User: How does this starting antibody Fv sit on its target, a winged helix-turn-helix transcriptional regulator from Actinomycetota?

Target: MGPHRDPHSDAVFRALADPTRRRVLELLRDGERPVADLVAACATTQPAMSQHLRTLREAGLAQYRQDGRRRLYRIEEAPLHEVMAWLMRYDGGSPRR

Starting design: VH: EVQLVQSGAEVKKPGESLKISCKGSGYTFTDYEMHWVRQAPGQRLEWMGSINTDTGKPAYNQKFKDRFVFSLDTSVSTAYLQISSLKAEDTAVYYCARGDDGPLDYWGQGTTVTVSS VL: DIQMTQSPSSVSASVGDRVTITCSASQGSDGILNWYQQKPGKAPKLLIYHADTLQSGVPSRFSGSGSGTDFTLTISSLQPEDFATYYCQYEDNGAITFGGGTKLEIK

This is the structural model for those sequences.
């Protein structure tokens, strides 16, 4: 787990800009899921899903653990919290800091 | 018929640079990671790193974070390895290999690089 | 980082022999182990992935087993085309480590 010292990292924003990756994050909110479930739910191929999941890992938004032959993915919310904190500084009517 | 075809052998002097290409065909290029593996004469296989072929973001083995640059041109389904400030110890065969979360199921033929004075 | 110890480093065997090659990880982890064959002057070829699954087109005399830290590649009846160098490969969280290799030679 690397430190997230850049809360407005381009990697996070690029990862979120794709609708399939946003769907994956929604699916992971309820707990860990194997890649096969994500493939089925997003109507994509396994190799394409694996690249989406790598993009999410690169952004720090997902991690996995190995369970036999399955990779069980989970969401990592820390980069989202950093982006949210940054966005709230520009909340309408709030004093600047 | 998945194929990875690499550029030809290179003979170089210390301090020069080179760029190896690896062209993939027979599959959707951006669906698979591309890996680079080095093998010095008589030595083991050595993983150099990989690149996300959709985003272009590389991940380097720490040993190879300096002087080695992975890049892509997805319009022609090609990955590149650039080596700068060549040293004699860079003499090796360099392979590209396609990966899907671990196993490297298809490999290029290798590019032999010789660095000598 | 996890290091892979592959043994033996070389083995001499005759056609028809049963050959066993081992790889051990320096620590237990949830990573994945794969096996490759490399003939002189050629690129490596994937033989077995996920410890025990044969890659398409690989003869059934090759088999893999193991979990955790200890893994085995077995060739049940050695053929002339099997004389090569064999590598294990461990993958953990995107990082790959190769074993030192086992050179399988004709006796």

Advisor: The heavy chain covers the target's helix from Gln46 to Glu58 and reaches its Arg21 and Arg71. The light chain meets the target's strands and loop from Tyr64 to Arg71. Numbering runs sequentially along each chain, not by an antibody scheme. Structures and outcomes alike are computed, not measured, with each effect judged by comparing predicted interfaces.

User: Heavy-chain Asp54 forms a salt bridge with target Arg21. What does p.Asp54Leu do?

Advisor: It brings a large predicted loss, and the model cannot place the antibody reliably. Leucine has no charge to pair with arginine, which suggests that the salt bridge matters. The starting design remains the parent sequence, the one each candidate is built on until another improves on it.

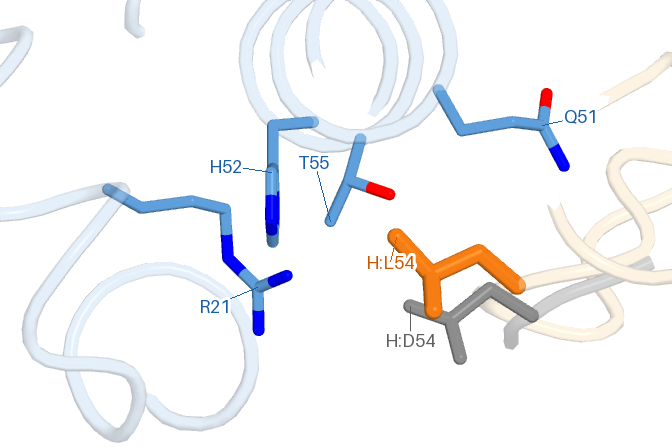
Heavy-chain p.Asp54Leu is overlaid on the parent pose near target Arg21, with the old side chain gray, the new one orange and target residues blue. The close-ups each come from a single predicted structure, whose polar contacts are dashed; some don't hold up in repeat predictions, and the text doesn't count them.

User: What about heavy-chain p.Asp54Asn + p.Thr55Ile + light-chain p.Ile32Asn?

Advisor: The original residues touch target Arg21, Thr55 and Gln66, respectively. This candidate is far less likely to bind, by the model, and has no dependable pose. Removing the acid again is a plausible cause, but any of the three mutations could contribute.

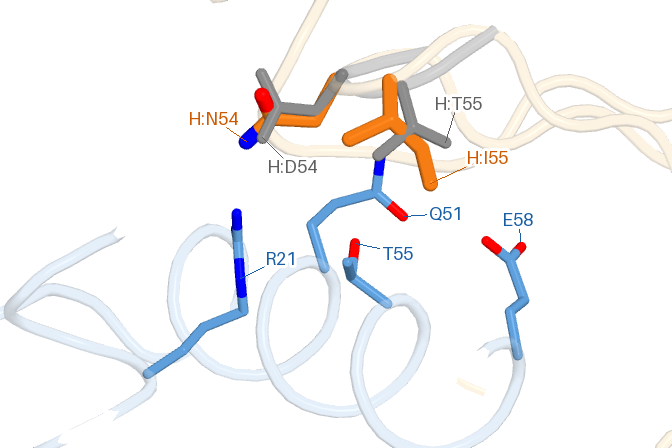
Heavy-chain p.Asp54Asn + p.Thr55Ile is overlaid on the parent pose beside target Arg21, Gln51, Thr55 and Glu58.

User: Heavy-chain Asp31 rests against target Pro47 and Ala48. How does p.Asp31Ala fare?

Advisor: Computed binding goes down sharply, leaving the placement uncertain. Alanine may offer too little surface to the start of the helix, though these modest contacts do not fully explain so large an effect.

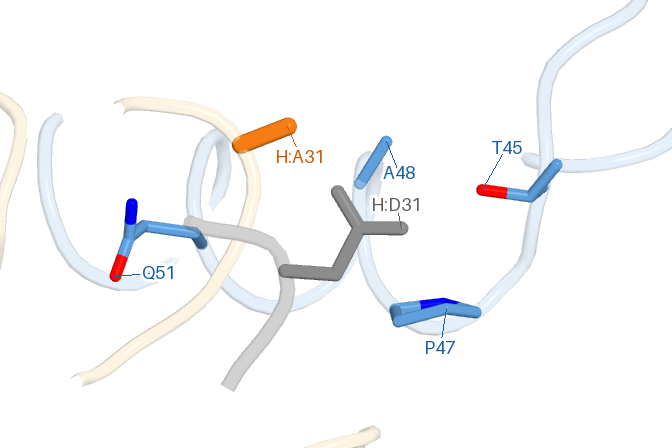
Heavy-chain p.Asp31Ala appears with target Thr45, Pro47, Ala48 and Gln51.

User: And heavy-chain p.Gly102Asn, where the glycine only grazes target Arg71?

Advisor: That is computed to be highly unfavorable, and no convincing complex emerges. The contacts give little explanation. Perhaps the CDR-H3 loop needs a backbone shape that glycine allows, or lacks room for a side chain.

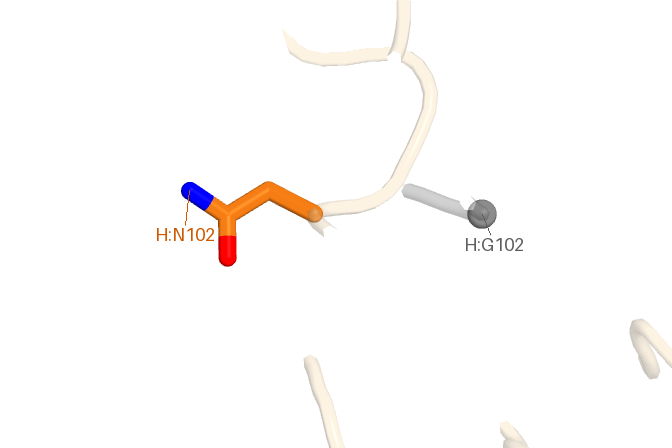
Heavy-chain p.Gly102Asn is overlaid on the parent pose, with no target residue near enough to draw.

User: What happens with heavy-chain p.Glu33Tyr + p.Asp101Met?

Advisor: Heavy-chain Glu33 makes a salt bridge to target Arg54, while heavy-chain Asp101 pairs with target Arg71 and hydrogen-bonds to target Ser50. Replacing both is predicted to weaken binding greatly, with no trustworthy new contacts. Losing the charge pairs is the likely reason, although their shares cannot be separated.

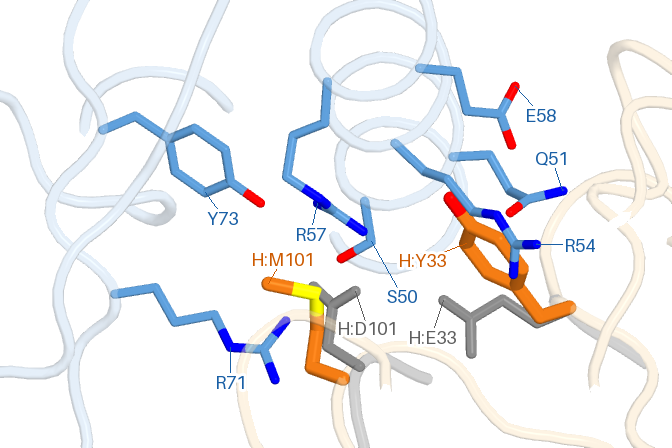
Heavy-chain p.Glu33Tyr + p.Asp101Met is superimposed on the parent pose near target Ser50, Arg54 and Arg71.

User: Heavy-chain Asn52 hydrogen-bonds to target Gln51, Thr55 and Glu58. What follows from p.Asn52Leu?

Advisor: A large predicted loss follows, and the pose becomes unreliable. Leucine is similar in size, but its side chain cannot donate or accept hydrogen bonds, so it probably leaves this polar patch unsatisfied.

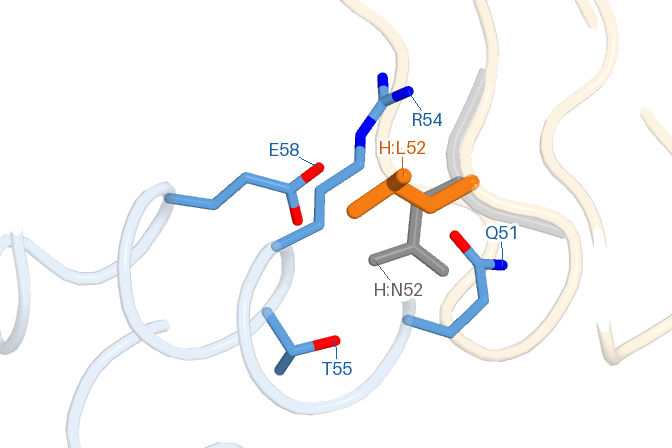
Heavy-chain p.Asn52Leu is overlaid on the parent pose among target Gln51, Arg54, Thr55 and Glu58.

User: Light-chain Asp30 lies against target Gln66. What does p.Asp30Asn change?

Advisor: Computed binding goes up, and this candidate becomes the parent sequence. Asparagine lies against the same glutamine, so the contacts do not explain the gain. A neutral amide of similar shape may simply suit this spot better.

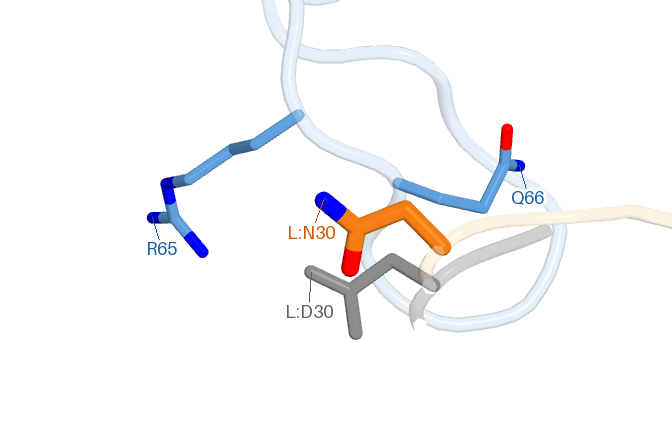
Light-chain p.Asp30Asn is shown beside target Arg65 and Gln66.

User: On that background, how about heavy-chain p.Tyr32Arg + p.Thr55His?

Advisor: The tyrosine leans on target Pro47, and the threonine touches target Thr55 and hydrogen-bonds to target Glu58. The pair is computed to be strongly unfavorable, with no credible placement. Arginine may forfeit aromatic packing against proline, or histidine may crowd the helix, but neither is tested alone.

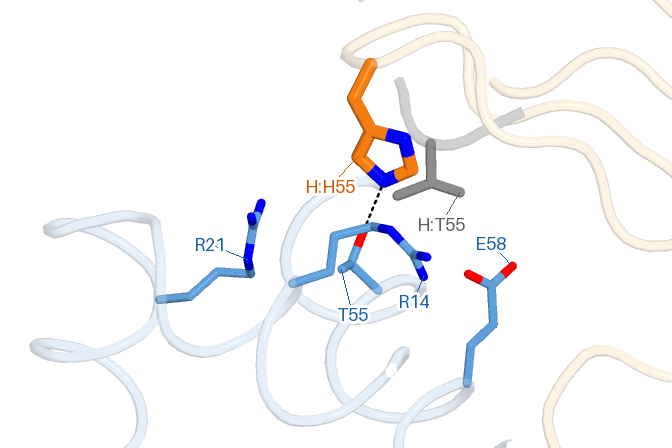
Heavy-chain p.Thr55His appears with target Arg14, Arg21, Thr55 and Glu58.

User: Light-chain Glu91 has a salt bridge to target Arg71. What is the effect of p.Glu91Asp?

Advisor: By the model, the antibody is much less likely to bind, and its position is unresolved. Aspartate keeps the charge but is one carbon shorter, so reach appears to matter here.

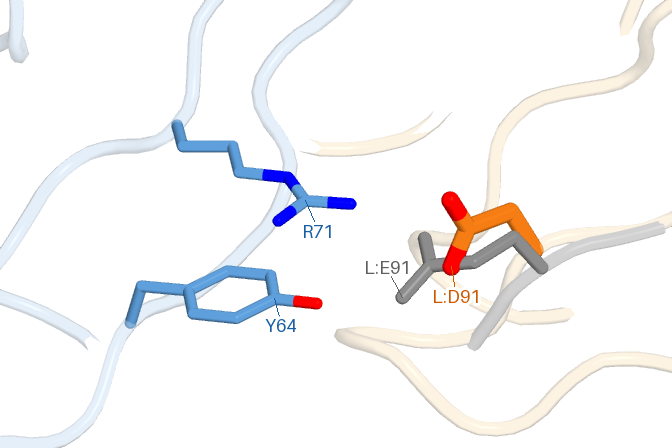
Light-chain p.Glu91Asp is overlaid on the parent pose near target Tyr64 and Arg71.

User: What if light-chain Asn30, still against target Gln66, undergoes p.Asn30Arg?

Advisor: Computed binding falls steeply, without a reliable complex to inspect. Aspartate and asparagine both fit here, so arginine's length or positive charge may be at fault on this arginine-rich target. Asparagine stays.

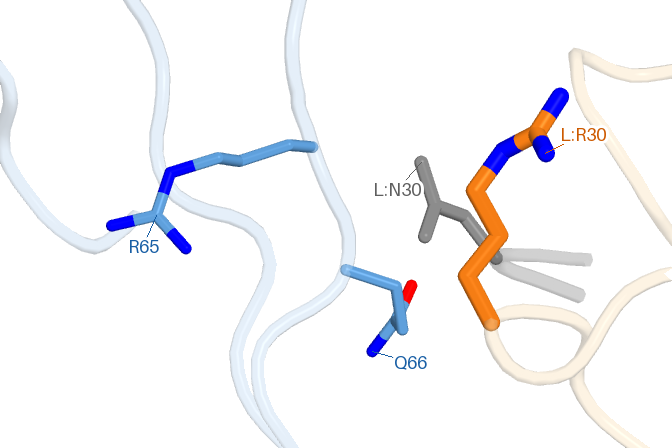
Light-chain p.Asn30Arg is superimposed on the parent pose beside target Arg65 and Gln66.

User: How does heavy-chain p.Asp54Glu + light-chain p.Ile32Leu + p.Asp92Glu compare?

Advisor: Beforehand, heavy-chain Asp54 pairs with target Arg21, light-chain Ile32 contacts target Gln66, and light-chain Asp92 brushes target Tyr64. The combination is predicted to strengthen binding and becomes the parent sequence.

Heavy-chain Glu54 keeps the salt bridge and adds a backbone hydrogen bond with target Arg14, despite lying near the like charge of target Asp18. Light-chain Leu32 only skims target Gln66 and Arg69, and light-chain Glu92 has no consistent contact. Backbone hydrogen bonds disappear between heavy-chain Asp101 and target Arg71, and between light-chain Asn93 and target Tyr64. The longer heavy-chain acid may help, but the gain belongs to the set.

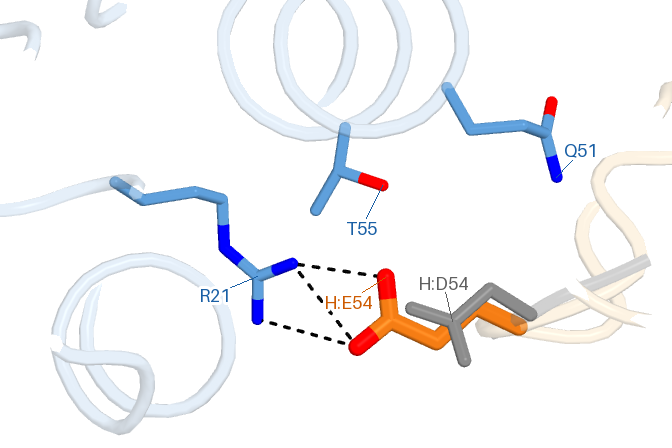
Heavy-chain p.Asp54Glu is shown with target Arg21, Gln51 and Thr55.

User: And heavy-chain p.Glu54Asp + light-chain p.Ala95Leu?

Advisor: The glutamate engages target Arg21 and Arg14, whereas the alanine has no lasting contact with the target. The result is a large predicted loss with no clear pose. Earlier parent sequences tolerate the aspartate, so I suspect that leucine disturbs the antibody's own packing, though this candidate does not isolate it.

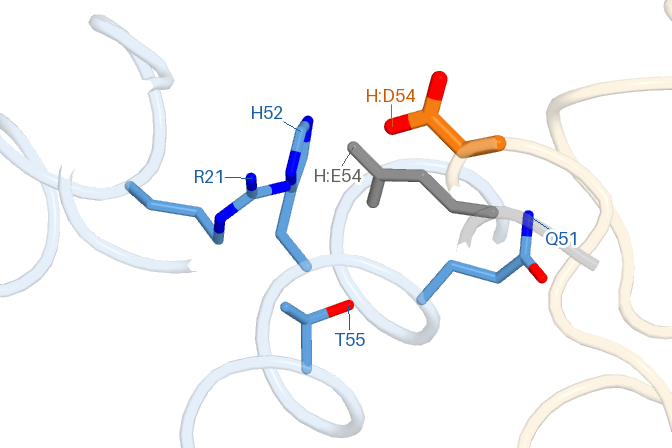
Heavy-chain p.Glu54Asp appears near target Arg21, Gln51, His52 and Thr55.

User: What comes of heavy-chain p.Thr53Val + p.Pro58Ile + light-chain p.Asn30His?

Advisor: The threonine hydrogen-bonds to target Gln51, the proline just reaches target Arg54, and the asparagine meets target Gln66. Together the mutations are predicted to weaken binding severely, leaving the arrangement in doubt. Valine's lack of a hydroxyl, a loop freed from proline's constraint, or histidine's bulk could each be responsible.

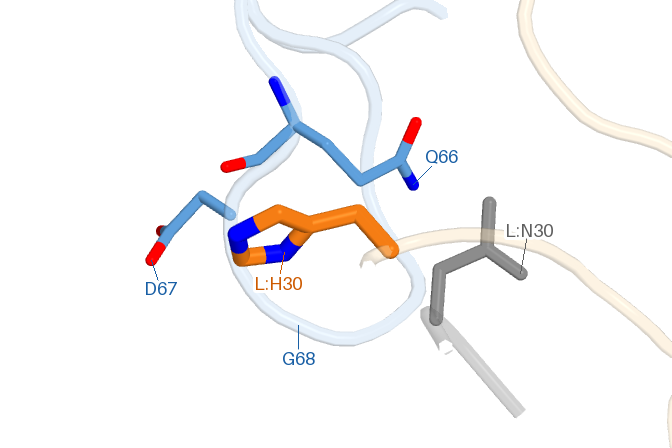
Light-chain p.Asn30His is overlaid on the parent pose near target Gln66, Asp67 and Gly68.

User: What about heavy-chain p.Lys57Leu + p.Asp100Tyr?

Advisor: In the parent sequence, the lysine lies along target Glu58, while the aspartate touches target Pro47 and hydrogen-bonds to target Ser50. This candidate is far more likely to bind, by the model, and both mutations are carried forward. Leucine keeps the contact with target Glu58. Tyrosine gives up the hydrogen bond and spreads across target Gln46, Pro47 and Ser50. Broader packing at the start of the helix plausibly helps, though neither mutation can take sole credit.

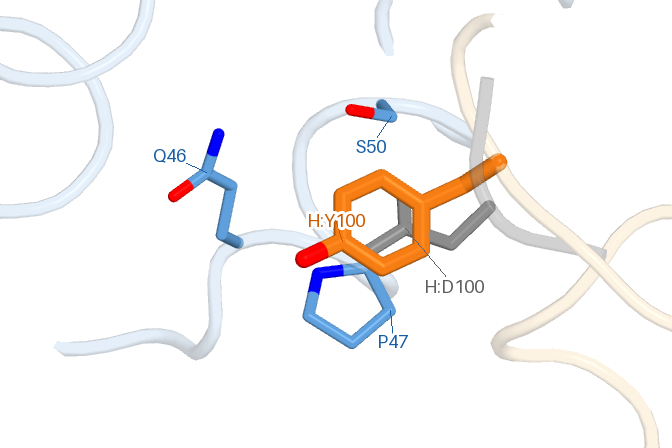
Heavy-chain p.Asp100Tyr is shown beside target Gln46, Pro47 and Ser50.

User: Light-chain Glu91 still pairs with target Arg71. What does p.Glu91Trp do?

Advisor: Computed binding goes down, so glutamate stays. Tryptophan sits against target Tyr64 and Arg71. Backbone hydrogen bonds appear between heavy-chain Tyr32 and target Gln51, and between light-chain His50 and target Arg69, while heavy-chain Asn52 loses its bond to target Gln51. The added contacts apparently do not repay that loss and the missing salt bridge.

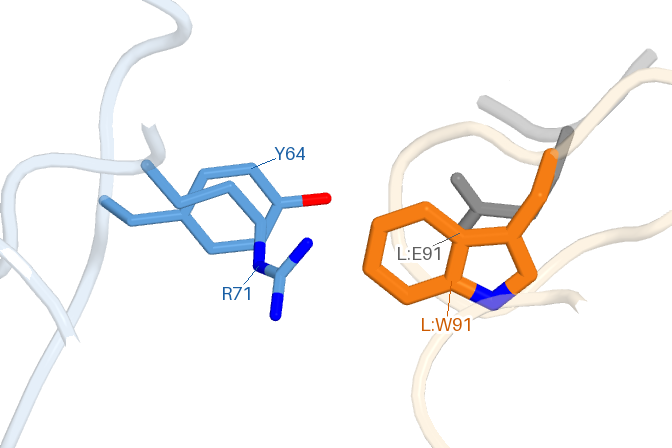
Light-chain p.Glu91Trp appears with target Tyr64 and Arg71.

User: Which design comes out best overall?

Advisor: It carries heavy-chain p.Asp54Glu + p.Lys57Leu + p.Asp100Tyr + light-chain p.Asp30Asn + p.Ile32Leu + p.Asp92Glu. It shows a large predicted gain over the start, with a confidently modelled interface.

Final design: VH: EVQLVQSGAEVKKPGESLKISCKGSGYTFTDYEMHWVRQAPGQRLEWMGSINTETGLPAYNQKFKDRFVFSLDTSVSTAYLQISSLKAEDTAVYYCARGYDGPLDYWGQGTTVTVSS VL: DIQMTQSPSSVSASVGDRVTITCSASQGSNGLLNWYQQKPGKAPKLLIYHADTLQSGVPSRFSGSGSGTDFTLTISSLQPEDFATYYCQYEENGAITFGGGTKLEIK

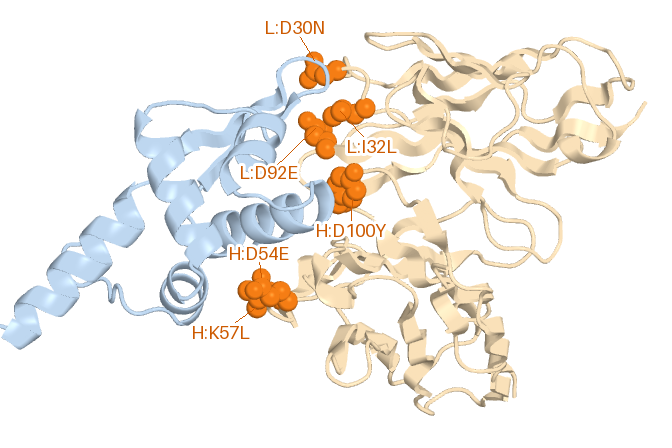
The whole final complex shows the target in pale blue, the antibody in pale orange, and side chains that differ from the start as orange spheres.

User: So what does this target want from a binder?

Advisor: The predictions favor acids facing its arginines: heavy-chain Glu33 at target Arg54, heavy-chain Glu54 at target Arg21, and heavy-chain Asp101 with light-chain Glu91 at target Arg71. Light-chain Asp52 also pairs with target Arg69, though it is never varied.

Along the target helix, they favor small polar side chains at heavy-chain Asn52, Thr53 and Thr55, which hydrogen-bond to it. Heavy-chain Asp31, Tyr32 and Tyr100 cover the helix's start, with the evidence for Tyr100 shared with heavy-chain Leu57. They also prefer glycine at heavy-chain 102 and a compact, neutral asparagine at light-chain 30.

They argue against stripping charge from the salt bridges, shortening light-chain Glu91, putting arginine at light-chain 30, or replacing heavy-chain Asn52 with a hydrophobic residue. Added packing looks most promising where it leaves those charge pairs and the central hydrogen bonds intact.